Side-chain swaps in an antibody Fv against a Peptoniphilus HNH domain-containing protein

The starting design is an antibody Fv that sits against its target, an HNH domain-containing protein from Peptoniphilus, using all three heavy-chain CDRs together with CDR-L1 and CDR-L3.

The target sequence, which may be one domain of the protein: MKERAECEICGRYDYLEEHHLIPGIANRKLSDKYKLRINVCRACHNKIHNEKELMNWSKKRGQKLFERKHSREEFIKVFGMSYL

The starting design: VH: QVQLVESGGGVVRPGRSLRLSCAASGFPIKSRDMNWVRQAPGKGLEWVAYIDKNGDVKYYRDSVKGRFTISRDDSKNTLYLQMNSLRTEDTAVYYCAREQLLLNSSSNIADVLLVWGLGTTVTVSS VL: DIVMTQSPLSLSVTPGEPASISCRSSQSLVDSDGLNYLDWYLQKPGHSPQLLIYLASDRFSGVPDRFSGSGSGTEYTLKISRVEAEDVGVYYCMQSIEDPLTFGQGTKLEIK

Here is the predicted structure of the unmutated complex.
């Protein structure tokens, strides 16, 4: 059942989709494990996937969130590279 | 109307404990990263603590680490700061603040402290 | 931690005159995306802080256009083209490029 909430990017009250901050087949499960996810409206989710600078922001955000609890060395071990 | 209201401040002696509450209205704090920021009398703003939207990641300034605990109860729409082993240098007005992403017209995103509470005063004196 | 240094720490301005506040950081606030992660807040007397400028130069919604931000790297400026009585308060710069978030010490703006 869908529930309306505030989009984490635009603030609009809408139906939300879950965006994995560090996407990709291998990285999606890791993003779930470390809870590197945001809830966004469809418009913002489409923008992230269709605009290279927003996708770059998404990956950097995921790494920054991870590093609030873990080291950069650990990030590189888990995700294979650094986006920062 | 979007609002954050802190409570639980007071006057206590060094070594004592206080628990601050930050009640949100007009928006759910669920899925929002939250912060505490303090301001000592006649001084500037100082970030204190952060908790992520899931309540799993907590981060503290070094001077309060081990003494303060940030927590949230999303069902009560409330953020908390448990302050143990208080020191005179913890004397301040304490604000809670909601993080917000802002997308500008050039599709660039900033993470800002957009919604601030009214503040609650903590005085630690002997 | 990134140290944020504001100058001046106090301003006394006649209404209608311009004001300028500087903020210097101990290291670059420019990320790999080329953006400047520097925000400006105003704390009016008896009130909590409010956002004015984000990403060094973007005005938040509802902020009058007499406020403008500029700068890059380690040096940033907030300008008020014509100061009004409602602009009284303490102005803070804050860096958001890395944790922990750190603020300048504040600049108090007063009306003569």
């Amino acid at each position: 059942m869908k529930e309306r909430a505030e989009c984490e990017i635009c603030g609009r009250y809408d139906y939300l989709e879950e965006h994995h901050l560090i996407p990709g087949i291998a990285n999606r499960k890791l993003s779930d494990k470390y809870k590197l996810r945001i809830n966004v409206c469809r418009a913002c989710h489409n923008k992230i996937h269709n605009e290279k600078e927003l996708m770059n922001w998404s990956k950097k955000r995921g790494q920054k969130l991870f590093e609030r609890k873990h080291s950069r060395e650990e990030f590189i071990k888990v995700f294979g590279m650094s986006y920062l | 109307q979007v609002q954050l209201v802190e409570s639980g401040g007071g006057v206590v002696r060094p070594g004592r404990s206080l628990r601050l509450s930050c009640a949100a209205s007009g928006f759910p704090i669920k899925s929002r990263d939250m912060n505490w920021v303090r301001q000592a009398p006649g001084k500037g703003l100082e970030w204190v603590a952060y908790i992520d939207k899931n309540g799993d990641v907590k981060y503290y300034r070094d001077s309060v680490k081990g003494r303060f605990t940030i927590s949230r109860d999303d069902s009560k729409n409330t953020l908390y700061l448990q302050m143990n082993s208080l020191r005179t240098e913890d004397t301040a007005v304490y604000y809670c603040a909601r993080e917000q992403l802002l997308l500008n017209s050039s599709s660039n995103i900033a993470d800002v402290l957009l919604v601030w509470g009214l503040g609650t005063t903590v005085t630690v004196s002997s | 931690d990134i140290v944020m240094t504001q100058s001046p720490l106090s301003l006394s301005v006649t209404p209608g005159e311009p004001a300028s506040i500087s903020c210097r950081s101990s290291q670059s606030l420019v990320d790999s995306d080329g953006l400047n992660y520097l925000d400006w807040y105003l704390q009016k007397p008896g009130h909590s802080p409010q956002l004015l400028i984000y990403l060094a130069s973007d005005r938040f919604s509802g902020v009058p256009d007499r406020f403008s931000g500029s700068g890059s790297g380690t040096e940033y400026t907030l300008k008020i083209s014509r100061v009004e009585a409602e602009d009284v308060g303490v102005y803070y710069c804050m860096q958001s490029i890395e944790d922990p978030l750190t603020f300048g010490q504040g600049t108090k703006l007063e009306i003569k």

Binder residues are always marked heavy or light, and all others belong to the target. Numbering runs sequentially along each chain and follows no antibody scheme. The structures and the direction of every change in binding come from computation, with no measurement to confirm them.

CDR-H3 lays heavy Leu101 and heavy Ile109 over a hydrophobic patch formed by target Ile9, Leu54 and Trp57. Beside it, heavy Arg32 and heavy Arg98 pair with target Glu6, and heavy Lys53 with target Glu8. Much of the remaining site is basic and is met by aspartates: heavy Asp33 and heavy Asp111 at Arg61, heavy Asp56 at Lys35, light Asp31 at Lys64, and light Asp99 at Arg68. Heavy Tyr50 and heavy Val57 also lie against Arg68.

1. The first step combines heavy R98Y/light D31W, and the predicted effect is negative. Heavy Arg98, in CDR-H3, forms a salt bridge with target Glu6, and light Asp31, in CDR-L1, forms one with target Lys64. Neutral aromatic rings cannot replace either charge. The variant cannot be placed reliably on the target, so its contacts are unknown, and the loss cannot be assigned to one swap. The start remains the working design.

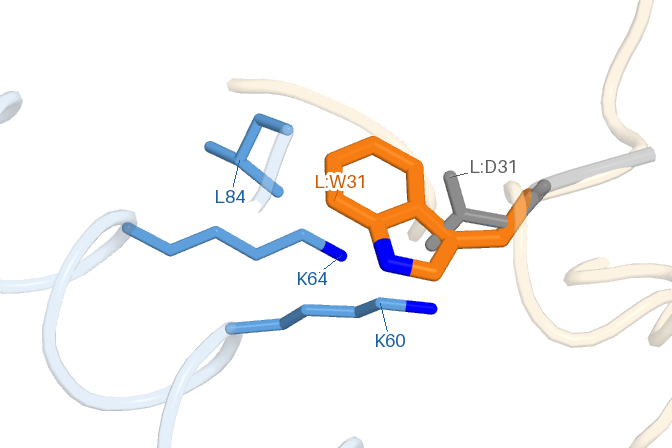
Light D31W, with the old side chain in gray, the new one in orange, and target Lys60, Lys64 and Leu84 in blue. The close-ups each come from a single predicted structure, whose polar contacts are dashed; the text follows the consensus of the predictions, so the two can differ.

2. Heavy I109L/light D99W is predicted to weaken binding greatly. In the working design, heavy Ile109 rests on target Ile9, Leu54 and Trp57, while light Asp99 in CDR-L3 pairs with target Arg68. Leucine keeps the hydrophobic character but moves the branch point, and tryptophan replaces a small acid with a large neutral ring. The latter is the harsher change chemically, but there is no trustworthy model of the complex and either could contribute. Neither is kept.

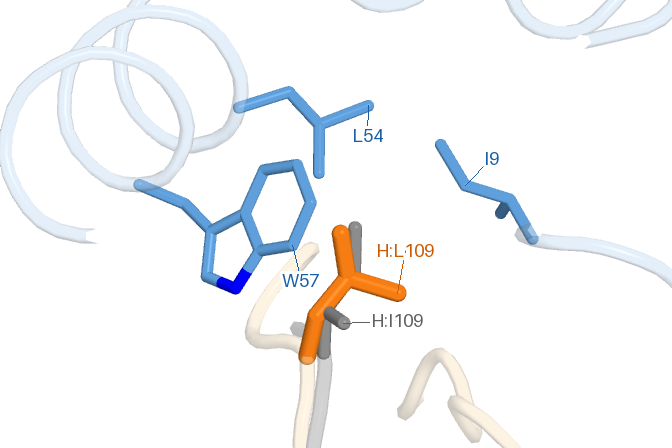
Heavy I109L beside target Ile9, Leu54 and Trp57.

3. For heavy K30S/N54E, the predicted effect is positive. Heavy position 30, in CDR-H1, makes no lasting target contact as either lysine or serine. In CDR-H2, heavy Glu54 lies against target Lys35 as the asparagine did and adds a salt bridge to Arg37. Heavy Arg32 also settles against target Glu8 and hydrogen-bonds to its backbone. A longer, acidic side chain plausibly suits these basic neighbors, although this step does not separate the two swaps. Both enter the working design.

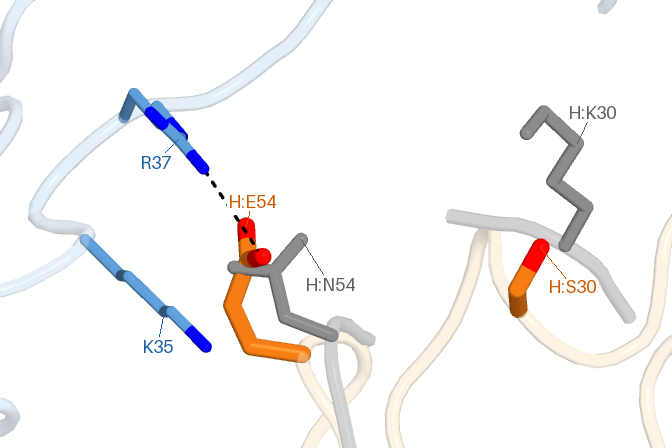
Heavy K30S/N54E with target Lys35 and Arg37.

4. Heavy L103I, in CDR-H3, is predicted to weaken binding. The leucine sits against target Ile9, whereas the isoleucine gives up that contact and only grazes Leu54. The two are the same size and similarly hydrophobic, so shape is the likely cause: branching next to the backbone may keep the side chain from lying well on the patch. Heavy Leu103 stays.

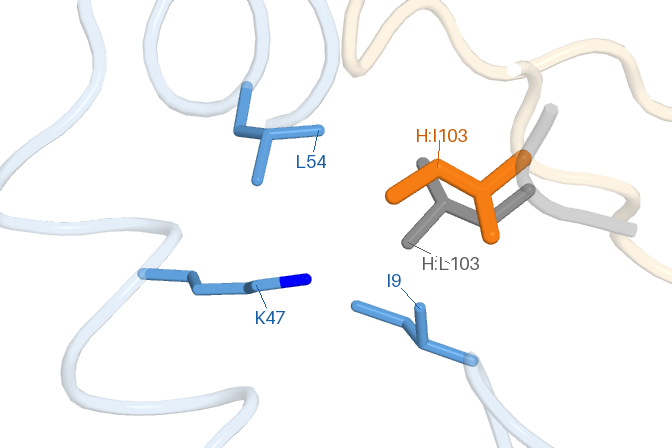
Heavy L103I near target Ile9, Lys47 and Leu54.

5. The swap heavy R32K, in CDR-H1, has a negative predicted effect. Arginine here pairs with target Glu6, hydrogen-bonds to the backbone of Cys7 and Glu8, and leans on Glu8. Lysine retains only the salt bridge. Elsewhere, light Asp31 switches from target Lys64 to Lys60. Positive charge alone appears insufficient, probably because the broad guanidinium group can serve a carboxylate and the backbone at once. The working design keeps its arginine.

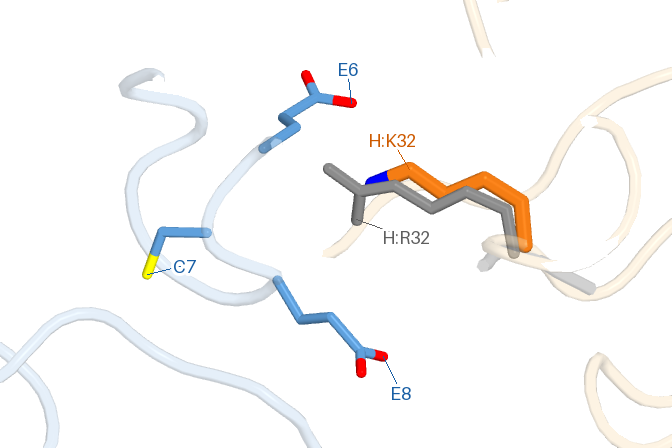
Heavy R32K alongside target Glu6, Cys7 and Glu8.

6. Next comes heavy R98H, which is predicted to weaken binding. The salt bridge to target Glu6 disappears, and histidine, shorter and mostly uncharged, finds no stable partner on the target. Heavy Arg32 also loses its hold on target Cys7 and Glu8, which suggests that heavy Arg98 helps keep this stretch of the target seated. A new salt bridge from light Asp31 to Lys60 does not compensate, and the swap is dropped.

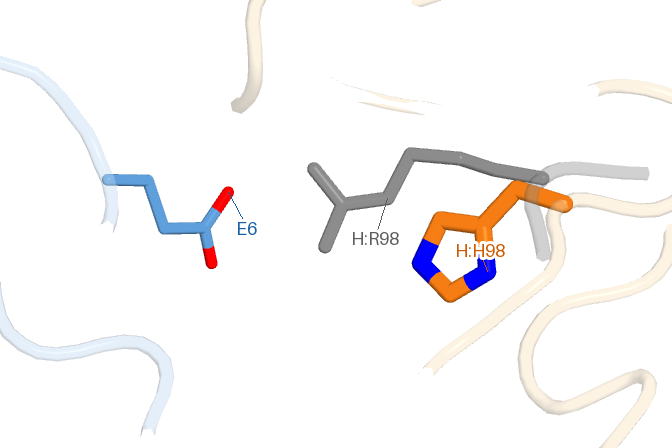
Heavy R98H with target Glu6.

7. With light D99N, the predicted effect is strongly negative. Asparagine is nearly the same size and shape as aspartate, but it lacks the charge for the salt bridge to target Arg68. No dependable placement of the complex emerges, so the new contacts cannot be described. So large a loss from so small a change implies that the carboxylate matters here, and light Asp99 is retained.

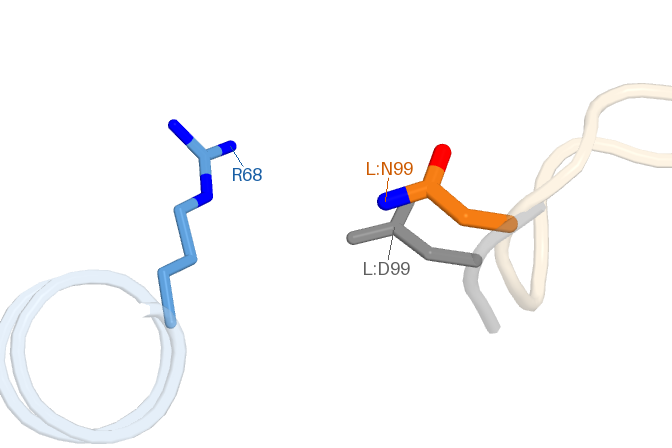
Light D99N with target Arg68.

8. Heavy R32Y is predicted to weaken binding by a wide margin. Tyrosine cannot form the arginine's salt bridge with target Glu6, and its rigid ring is unlikely to reproduce the backbone hydrogen bonds to Cys7 and Glu8. That is an inference from chemistry, since the way this variant sits on the target is uncertain. The working design is unchanged.

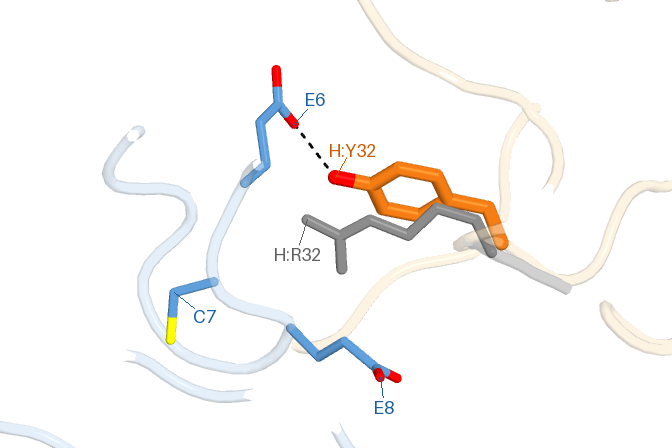
Heavy R32Y near target Glu6, Cys7 and Glu8.

9. Heavy S107P, in CDR-H3, is predicted to strengthen binding. Serine hydrogen-bonds to target Glu51 and touches Leu54, while proline gives up the hydrogen bond and rests its ring against both residues. Heavy Leu103 now reaches Leu54 too, although heavy Val57 leaves Lys69 and light Asp31 loses its salt bridge to Lys64. A compact nonpolar ring seems to suit the edge of the hydrophobic patch, and it may also stiffen the loop in a useful shape. Heavy Pro107 joins the working design.

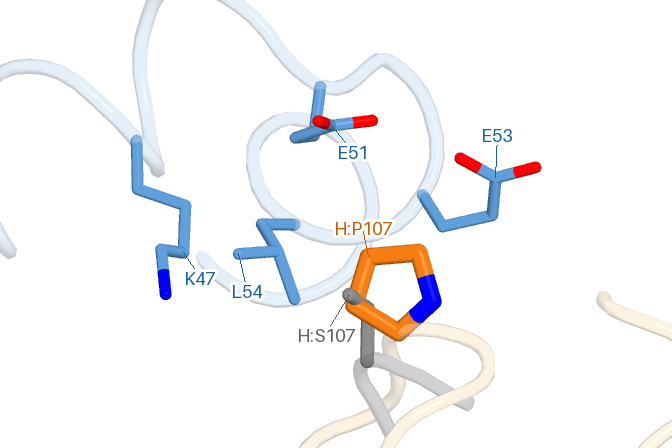
Heavy S107P with target Lys47, Glu51, Glu53 and Leu54.

10. Heavy R32Y returns, now with the proline in place, and its predicted effect is strongly negative. This time the contacts can be read. Tyrosine offers target Glu6 a hydrogen bond in place of the salt bridge and makes none of the arginine's contacts with Cys7 and Glu8. Heavy Lys53 also loses its hydrogen bond to the Arg37 backbone. Heavy Val57 regains Lys69 and light Asp31 regains Lys64, but these apparently count for much less. The swap is set aside.

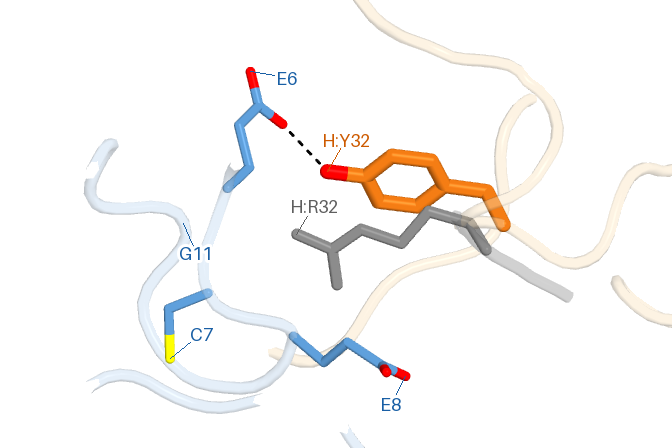
Heavy R32Y with target Glu6, Cys7, Glu8 and Gly11.

11. The pair heavy E54Y/P107L is predicted to weaken binding sharply. Heavy Tyr54 still lies against target Lys35 but has no salt bridge to Arg37. Heavy Leu107 touches Glu51 and Leu54 as proline did, though it cannot restrain the backbone in the same way. In CDR-H2, heavy Asp56 loses a salt bridge to Lys69 and heavy Val57 comes off Arg68. The lost contacts cluster in that loop, but either swap could contribute, and neither is carried forward.

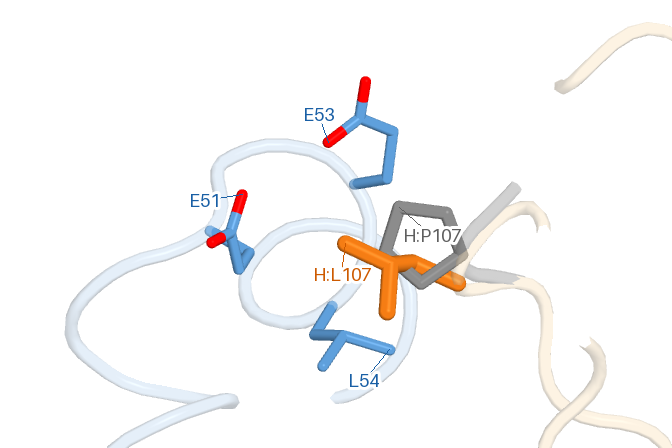
Heavy P107L beside target Glu51, Glu53 and Leu54.

12. Repeating heavy R98H on the current working design gives a negative predicted effect. As in step 6, the salt bridge to target Glu6 goes, histidine makes no persistent contact, and heavy Arg32 lets go of Cys7 and Glu8. The same pattern in two backgrounds supports the idea that these arginines work together. Heavy Arg98 stays.

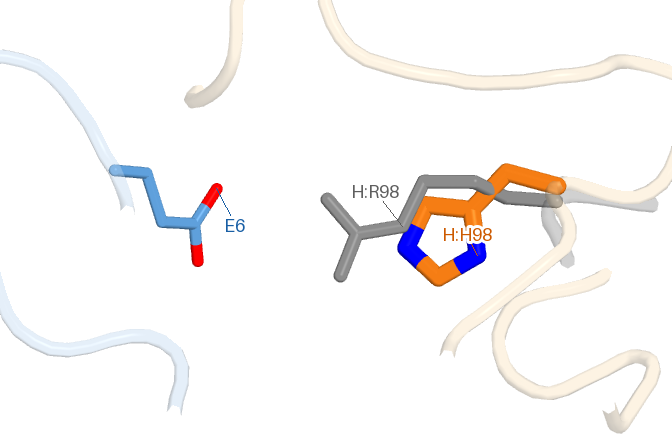
Heavy R98H shown with target Glu6.

13. For heavy E54W on its own, the predicted effect is large and negative. Tryptophan keeps contact with target Lys35 but forfeits the salt bridge to Arg37. Heavy Asp56 loses its salt bridge to Lys69, while heavy Val57 gains contact with that lysine. Asparagine, tyrosine and tryptophan all reach Lys35 from this position, so what distinguishes glutamate is probably its pairing with Arg37. The working design keeps heavy Glu54.

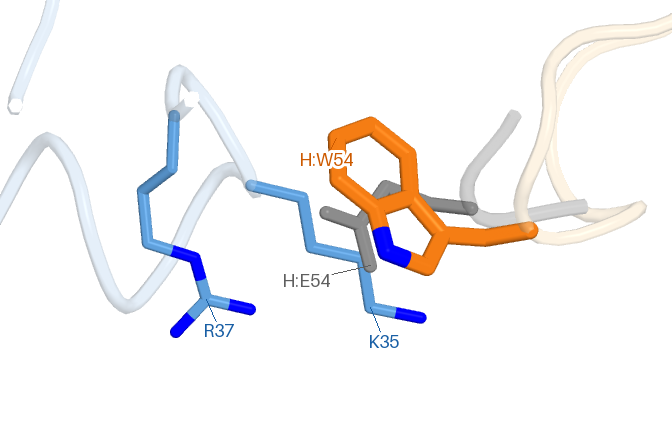
Heavy E54W near target Lys35 and Arg37.

14. Light D99S is predicted to weaken binding severely. Serine, short and neutral, loses the salt bridge to target Arg68 and holds no consistent contact with the target. Heavy Asp56 and heavy Val57 gain contact with Lys69, and light Asp31 pairs with Lys64 again, but these gains do not cover the loss. As with asparagine, removing the acid beside Arg68 looks costly, and the swap is not kept.

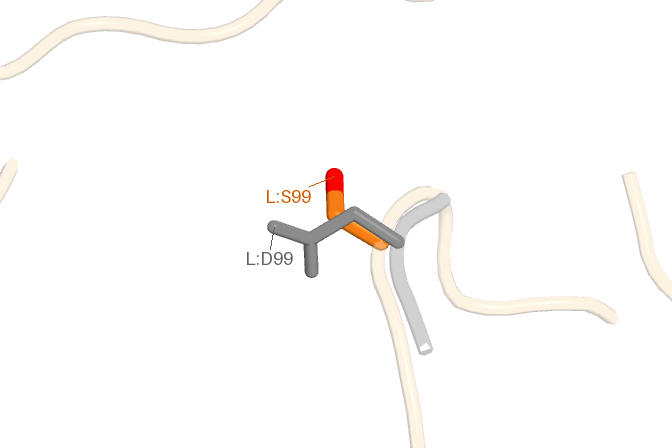
Light D99S, with the old binder laid onto the new pose and no target residue close enough to be drawn.

15. Light D33N, in CDR-L1, has a positive predicted effect. The aspartate forms a salt bridge with target Lys60, whereas the asparagine only brushes Asn56 and Lys60. Heavy Lys53 also loses its salt bridge to Glu8, so the contacts do not explain the gain. One possibility is that removing a charge close to light Asp31 eases repulsion within the loop. Light Asn33 is carried into the working design.

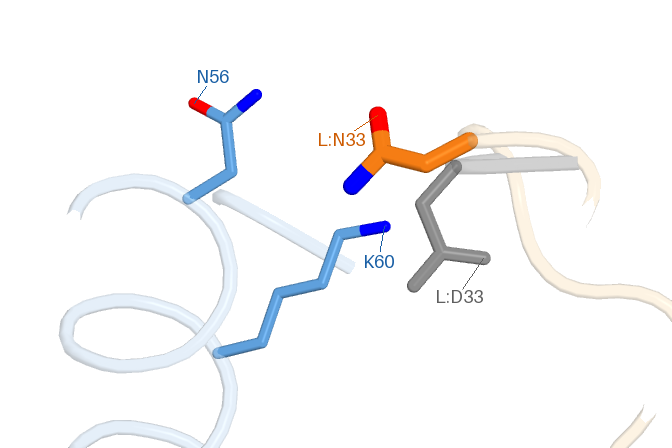
Light D33N with target Asn56 and Lys60.

16. Light D99E is predicted to weaken binding greatly. Aspartate both pairs with target Arg68 and fits closely against it, while glutamate keeps only the salt bridge. Heavy Asp33 gains a salt bridge to Arg68, but heavy Glu54 loses its hold on Arg37 and heavy Val57 leaves Leu65. The extra methylene may shift how the Fv sits, at a cost to CDR-H2. Length seems to matter here as well as charge, and light Asp99 stays.

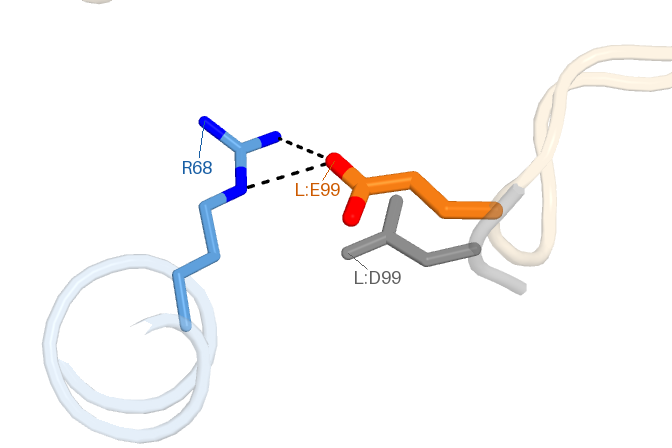
Light D99E beside target Arg68.

The best design overall is the one from step 15, carrying heavy K30S/N54E/S107P and light D33N. It is predicted to bind far better than the start, and its interface is modelled with confidence.

Its sequence: VH: QVQLVESGGGVVRPGRSLRLSCAASGFPISSRDMNWVRQAPGKGLEWVAYIDKEGDVKYYRDSVKGRFTISRDDSKNTLYLQMNSLRTEDTAVYYCAREQLLLNSSPNIADVLLVWGLGTTVTVSS VL: DIVMTQSPLSLSVTPGEPASISCRSSQSLVDSNGLNYLDWYLQKPGHSPQLLIYLASDRFSGVPDRFSGSGSGTEYTLKISRVEAEDVGVYYCMQSIEDPLTFGQGTKLEIK

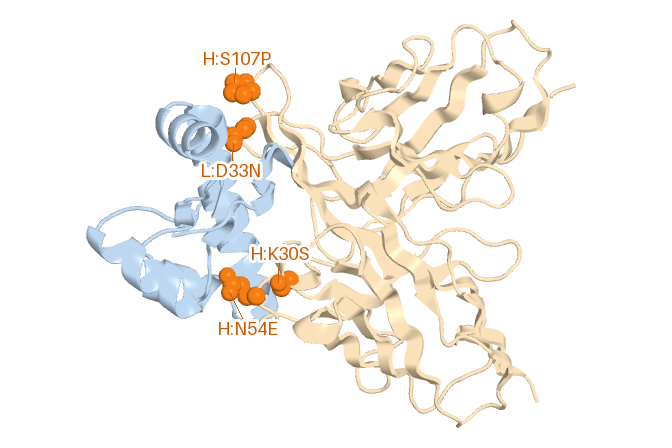
The whole final complex, with the target in pale blue, the binder in pale orange and the side chains that differ from the start as orange spheres.

Against this target, the predictions favor charged side chains matched in shape as well as sign. The acidic stretch from target Glu6 to Glu8 is best met by arginines at heavy 32 and heavy 98. Target Arg68 calls for aspartate at light 99, where asparagine, serine and even glutamate fare far worse. Glutamate at heavy 54 suits target Lys35 and Arg37. Heavy Asp33 and heavy Asp111 at Arg61, and heavy Tyr50 at Arg68, make their contacts in both the starting and final models, though no swap tests them.

Over target Ile9, Leu54 and Trp57, the favored surface is a nonpolar CDR-H3 with heavy Leu101, heavy Leu103 and heavy Ile109, and proline at heavy 107 on its edge. The predictions argue against putting aromatic rings in place of the charged anchors, and against assuming that lysine can stand in for arginine or isoleucine for leucine. Nor do they reward every salt bridge: at light 33, beside target Lys60, they prefer neutral asparagine to aspartate.